Binder design against precorrin-2 dehydrogenase

The target is precorrin-2 dehydrogenase from Gammaproteobacteria: MMPLILTVPPRVLVIGAGKAGLIKVRSALRYQQDVTLMSTEFSAACQGETCRQIQADFYKMTAGEMSAWGLIYLTIPWPSSLTEQAFIELLAKELMAMDKLVCVSCQPSLGNVVNPCSRRVDDYTLTLSGADMRPKNTIVLTERLARQLALMLKDNVKHEKIPTL

The starting minibinder: MTENEKYFQESLGRLGVNADDFDPDMRLILRHRETGDIYTLASAPVDDDQQELSLYLFDEDGNEIPFEEQKALLESGKLELLQIKQ

All structures and effects on binding here are computed predictions, presumably reasonable but not measured.

Problem: With the starting binder as the baseline, what does the replacement Q51N do to predicted affinity?

Solution: It raises it. In a binder loop, Q51 hydrogen-bonds to the backbone of target K19, whereas N51 bonds to the backbones of both K19 and A20. The shorter side chain probably positions its amide better. This mutant becomes the baseline.

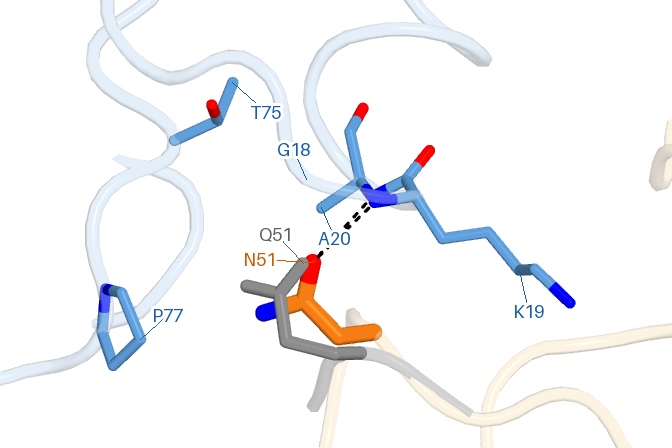
Q51N near target G18, K19, A20, T75 and P77, with the old side chain gray, the new one orange and target residues blue. Only one of the repeated predictions is pictured each time, with dashes for its possible hydrogen bonds; the text counts only contacts that most of the models share.

Problem: Is complex formation predicted to be favoured or disfavoured by S43L, F58Y and G62R?

Solution: Strongly disfavoured. In the baseline, strand residue F58 rests against target I139, V140 and E143, while strand residue S43 and loop residue G62 only graze that helix. The mutant cannot be placed reliably on the target, so its contacts offer no explanation. The baseline stays.

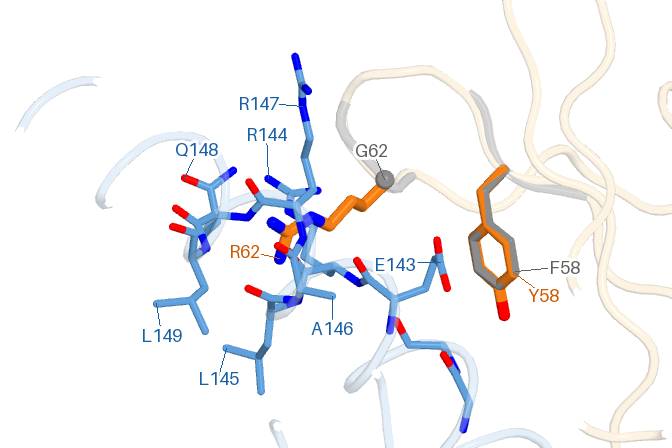
F58Y and G62R, overlaid on the baseline pose, beside target I139, V140, E143, R144 and R147.

Problem: If we introduce D25G, M26V and Q86S, should we expect the binder to improve?

Solution: No, expect a steep decline. All three loop positions lie by target R30: D25 forms a salt bridge, Q86 a hydrogen bond and M26 a faint contact. Depriving the arginine of partners may be costly, but the mutant's pose is too uncertain to tell. It is dropped.

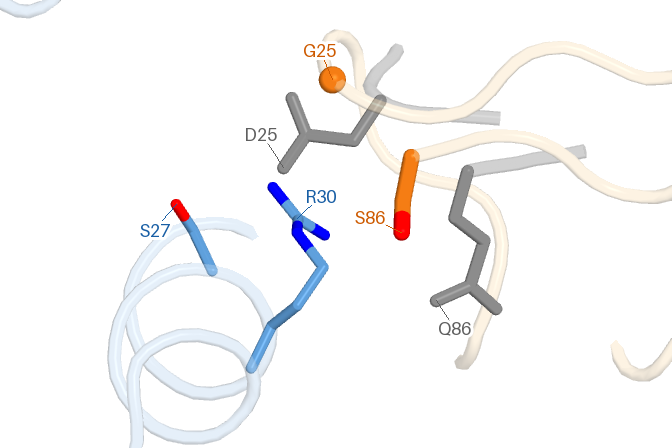
D25G and Q86S with target S27 and R30.

Problem: How would you characterise the modelled outcome of P45D, N51D and E64P?

Solution: Impaired binding, so the baseline stands. On the binder's second strand, P45D gives up most of its contact with target P135, a nonpolar ring that presumably suits aspartate poorly. D51 keeps the backbone hydrogen bonds, and P64 still meets target V140. Binder Q50 gains a bond to the backbone of target C106, but A44 leaves target P135 and Q86 loses its bond to target R30.

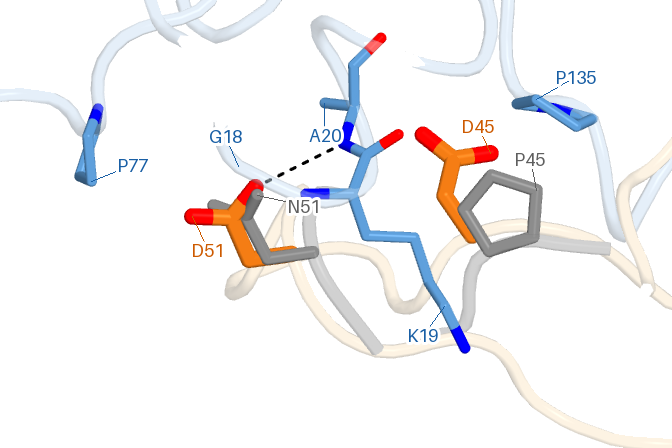
N51D and P45D with target K19, A20, P77 and P135.

Problem: What is the predicted effect of D23Q and D47W on binding?

Solution: Negative. Loop residue D23 trades its salt bridge to target R30 for simple contact with R26. In another loop, W47 spreads over target M133, R134 and P135, where D47 meets only R134. Binder L53 also loses target K19, and Q86 its bond to R30. The added surface apparently cannot repay these losses, and neither replacement is kept.

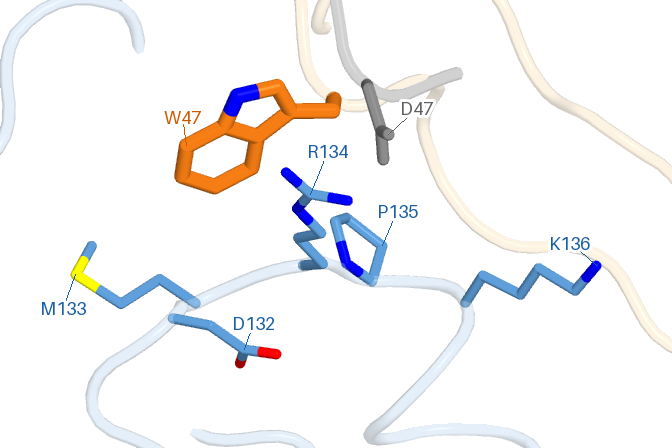
D47W beside target residues D132 to K136.

Problem: What does G62A do to predicted affinity for the target?

Solution: It leaves it about unchanged. The added methyl brings this loop against target E143, R144 and R147, which glycine only skims. Salt bridges also appear from binder D61 to target R147 and from binder E64 to target K136. The contacts do not explain the lack of benefit, and the baseline remains.

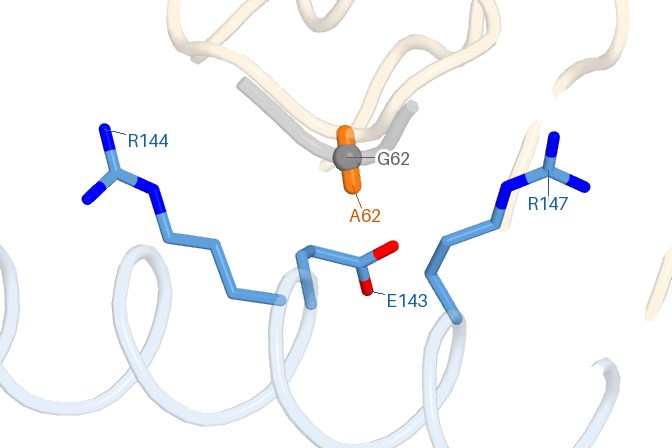
G62A with target E143, R144 and R147.

Problem: Do D47E, F58H and Q86I favour or disfavour the modelled complex?

Solution: They disfavour it greatly and are discarded. E47 has no stable partner, H58 loses target I139, and I86 touches target R30 without the hydrogen bond. Binder A44 and P45 both leave target P135, although E64 gains a bridge to target K136. Histidine may be too polar for the hydrophobic patch, but its effect is not isolated.

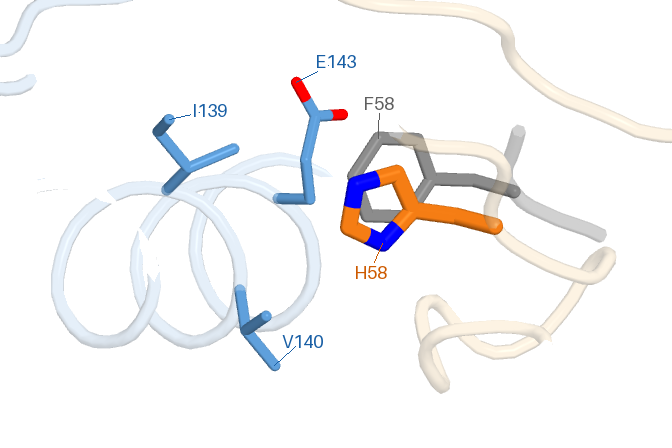
F58H with target I139, V140 and E143.

Problem: Should we expect a better binder from D25Y, A42M and F58H?

Solution: No, expect a large decline. Y25 lies against target S27 and R30 without the salt bridge, strand position 42 switches from target I139 to E143, and H58 retains only target V140. The pose shifts, pairing binder E64 with target K136 but pulling A44 off target P135 and I139. Lost charge pairing and hydrophobic contact may both contribute. The baseline holds.

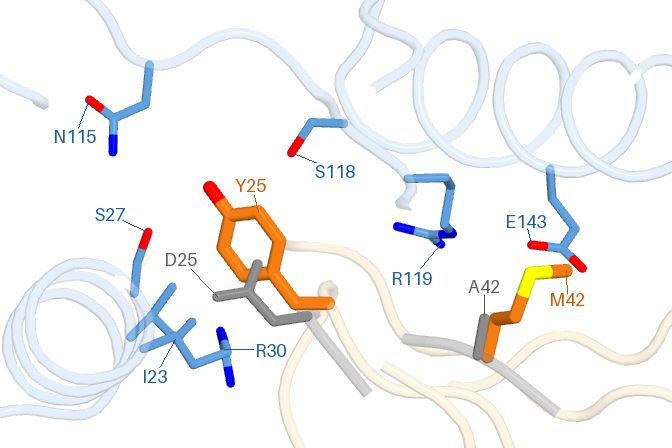
D25Y and A42M with target S27, R30, R119 and E143.

Problem: How would you characterise predicted binding after D61E?

Solution: Impaired. Loop residue D61 brushes target R144, R147 and Q148, and the longer E61 brushes only the last two. With the charge preserved, these faint contacts do not explain the decline. Aspartate stays.

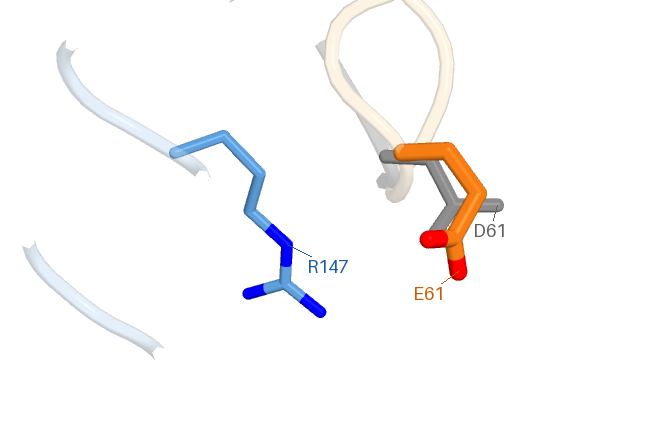
D61E beside target R147.

Problem: What is the computed effect of D23Y and T40I on binding?

Solution: Negative. Y23 leans on target R26 and gives up the salt bridge to R30, as Q23 does. Strand position 40 hardly reaches target E143 with either side chain. The missing charge is the likelier cause, though neither replacement is tested alone. Both are dropped.

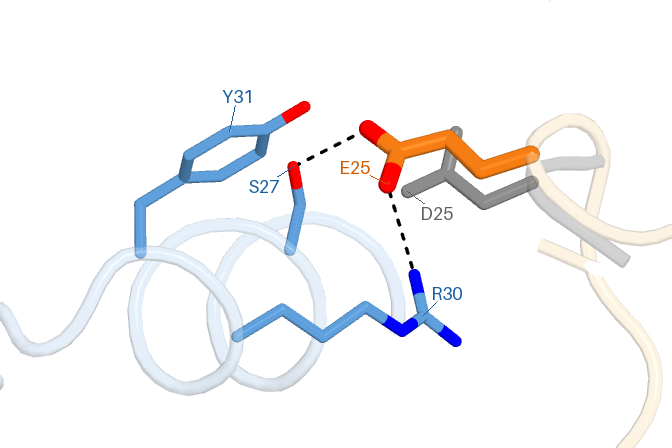
D23Y with target I23, R26 and R30.

Problem: What do D25E, T40Y and L53Y do to predicted affinity?

Solution: They lower it sharply, so the baseline stays. Yet E25 keeps the bridge to target R30 and adds a hydrogen bond to S27, Y40 remains marginal, and Y53 on the third strand covers target K19 and I23 as leucine does. The contacts leave this loss unexplained.

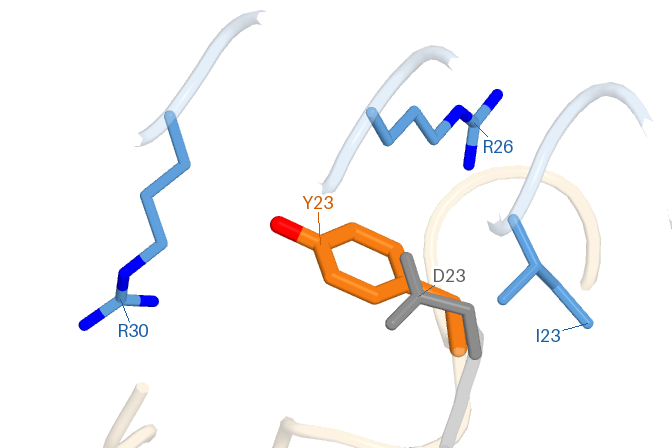
D25E with target S27, R30 and Y31.

Problem: Is modelled complex formation favoured or disfavoured by D20F, P24L and Q86W?

Solution: Heavily disfavoured. Among these loop residues, F20 keeps its contacts with target R26 and A45 and adds K19 and L22, while L24 still meets target I23. W86 loses the hydrogen bond to target R30. That loss, or a loop loosened by removing proline, might outweigh the gains. The mutant is set aside.

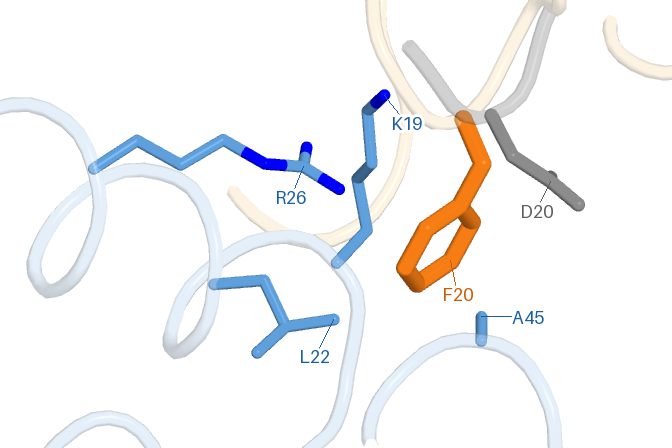
D20F with target K19, L22, R26 and A45.

Problem: If we introduce D47E and G62A together, should we expect improvement?

Solution: Yes, improvement is expected. E47 reaches target P135 as well as R134, and A62 settles against target R144 and R147, although binder P45 loses P135. Since G62A alone is neutral, the longer acid near the arginine probably helps, by itself or with the alanine. Its earlier showing beside F58H and Q86I suggests that context matters. Both replacements enter the baseline.

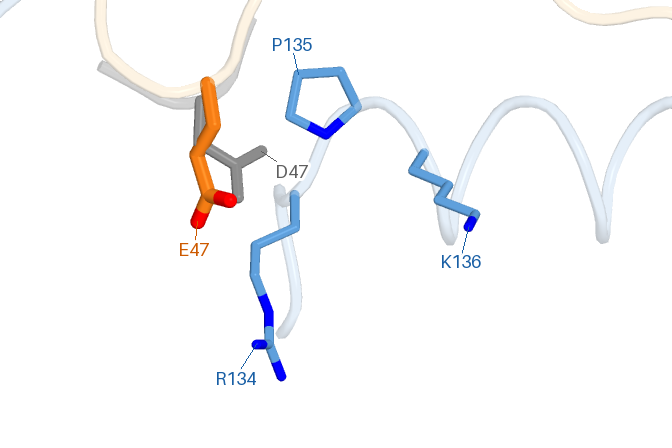
D47E with target R134, P135 and K136.

Problem: How would you characterise the predicted outcome of E47K and N51T?

Solution: Severely impaired binding. K47 leaves target R134, plausibly through charge repulsion, and scarcely reaches P135. T51 touches target A20 but lacks asparagine's hydrogen bonds to the backbone. Binder D23 gains target I23, while D20 loses target A45. Either replacement could be responsible, and neither is retained.

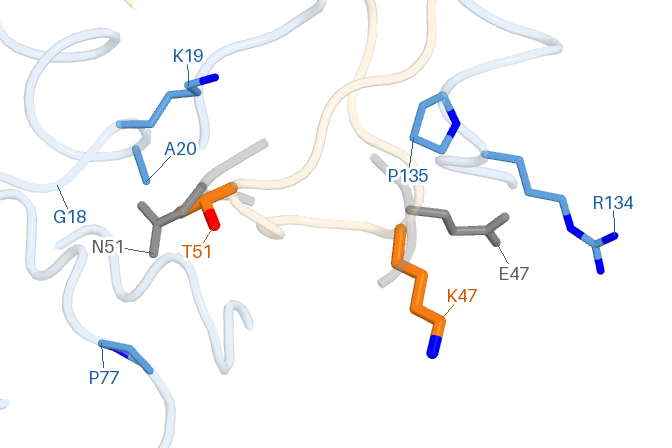
N51T and E47K with target K19, A20, R134 and P135.

Problem: How do R27Y and E47K affect modelled binding?

Solution: Negatively, and by a wide margin. On the first strand, R27 forms a salt bridge with target E143 despite the nearby positive charge of target R119. Y27 keeps only the R119 contact, and K47 has no lasting partner. New contacts with target K19, I23 and S27 apparently cannot compensate. The baseline stands.

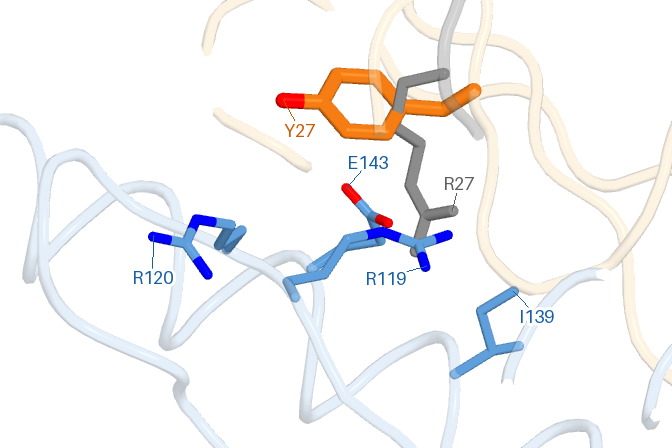
R27Y with target R119, R120, I139 and E143.

Problem: What does D21S do to computed affinity?

Solution: It leaves it essentially unchanged. Loop residue D21 forms a salt bridge with target R26, which serine only grazes. That bridge seems dispensable, perhaps because water competes well for exposed charges. The baseline keeps D21.

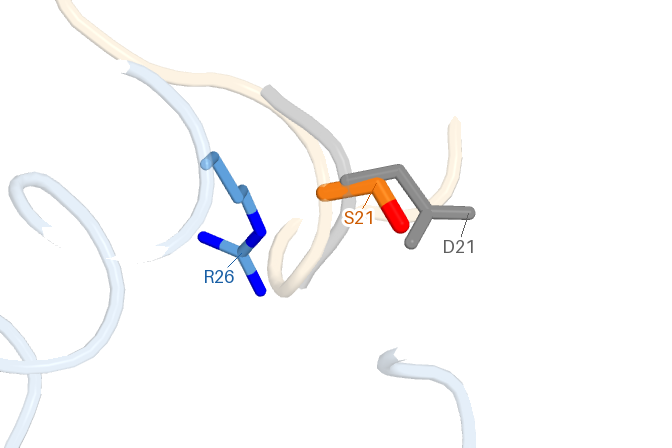
D21S beside target R26.

Problem: Are D25W and R27Y predicted to favour or disfavour complex formation?

Solution: They disfavour it strongly. W25 stretches across target I23, R26, S27 and R30, but R30 loses its bridges to both binder D25 and D23, the latter turning to R26. Y27 again forfeits the bridge to target E143. Aromatic bulk seems a poor substitute for these charge pairs, and the mutant is dropped.

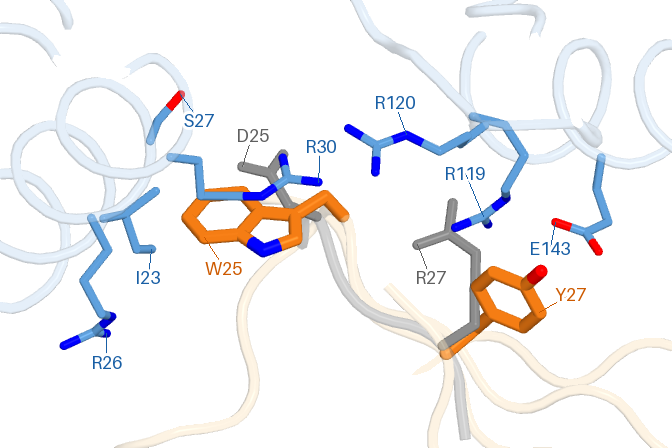
D25W and R27Y with target R26, R30, R119 and E143.

Problem: With A42S, D49N and Q50M, should we expect the binder to improve?

Solution: Yes, expect improvement. Where A42 only skims target I139, S42 rests against it and hydrogen-bonds to target R119 and E143. Loop residue Q50 meets only target S105, whereas the flexible, nonpolar M50 also reaches A20, T75, I76, P77 and C106. Position 49 has no steady partner either way. Binder R27 gains a bond to the backbone of target R120, though R27 and E47 each lose some packing. S42 and M50 are plausible contributors, but neither is isolated. All three replacements are kept.

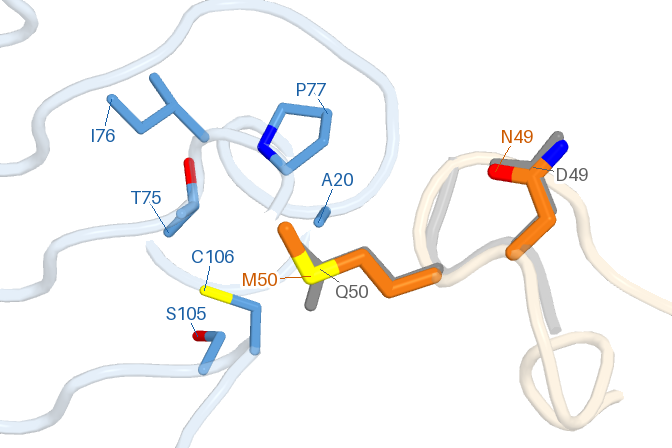
Q50M and D49N with target A20, T75, I76, P77, S105 and C106.

The best design overall carries A42S, D47E, D49N, Q50M, N51 from Q51N, and G62A. It is predicted to bind far better than the start, with a confidently modelled interface.

Its sequence: MTENEKYFQESLGRLGVNADDFDPDMRLILRHRETGDIYTLSSAPVEDNMNELSLYLFDEDANEIPFEEQKALLESGKLELLQIKQ

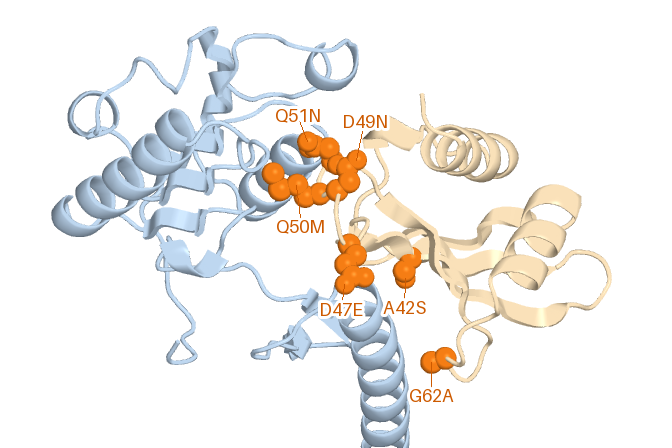
The final complex, with the target pale blue, the binder pale orange and side chains that differ from the start as orange spheres.

Against this target, the predictions favour matched charges: binder D23 and D25 at target R30, binder E47 at target R134, and binder R27 at target E143. They also favour nonpolar and aromatic cover, with binder A44, P45, Y56 and F58 over the target surface around P135, I139 and V140, binder L53 by target I23, and binder M50 among the target loops bearing I76 and C106. Compact side chains complete the binder's interface: asparagine at 51 for the backbone of target K19 and A20, serine at 42 for target R119 and E143, and alanine at 62 beside target R144 and R147.

The predictions discourage removing the acids at binder positions 23 and 25, or placing tyrosine at 27, lysine at 47, histidine at 58 or glutamate at 61, though only the last is tested alone. They give no support to trading a salt bridge for a bulky aromatic merely because it touches more of the target.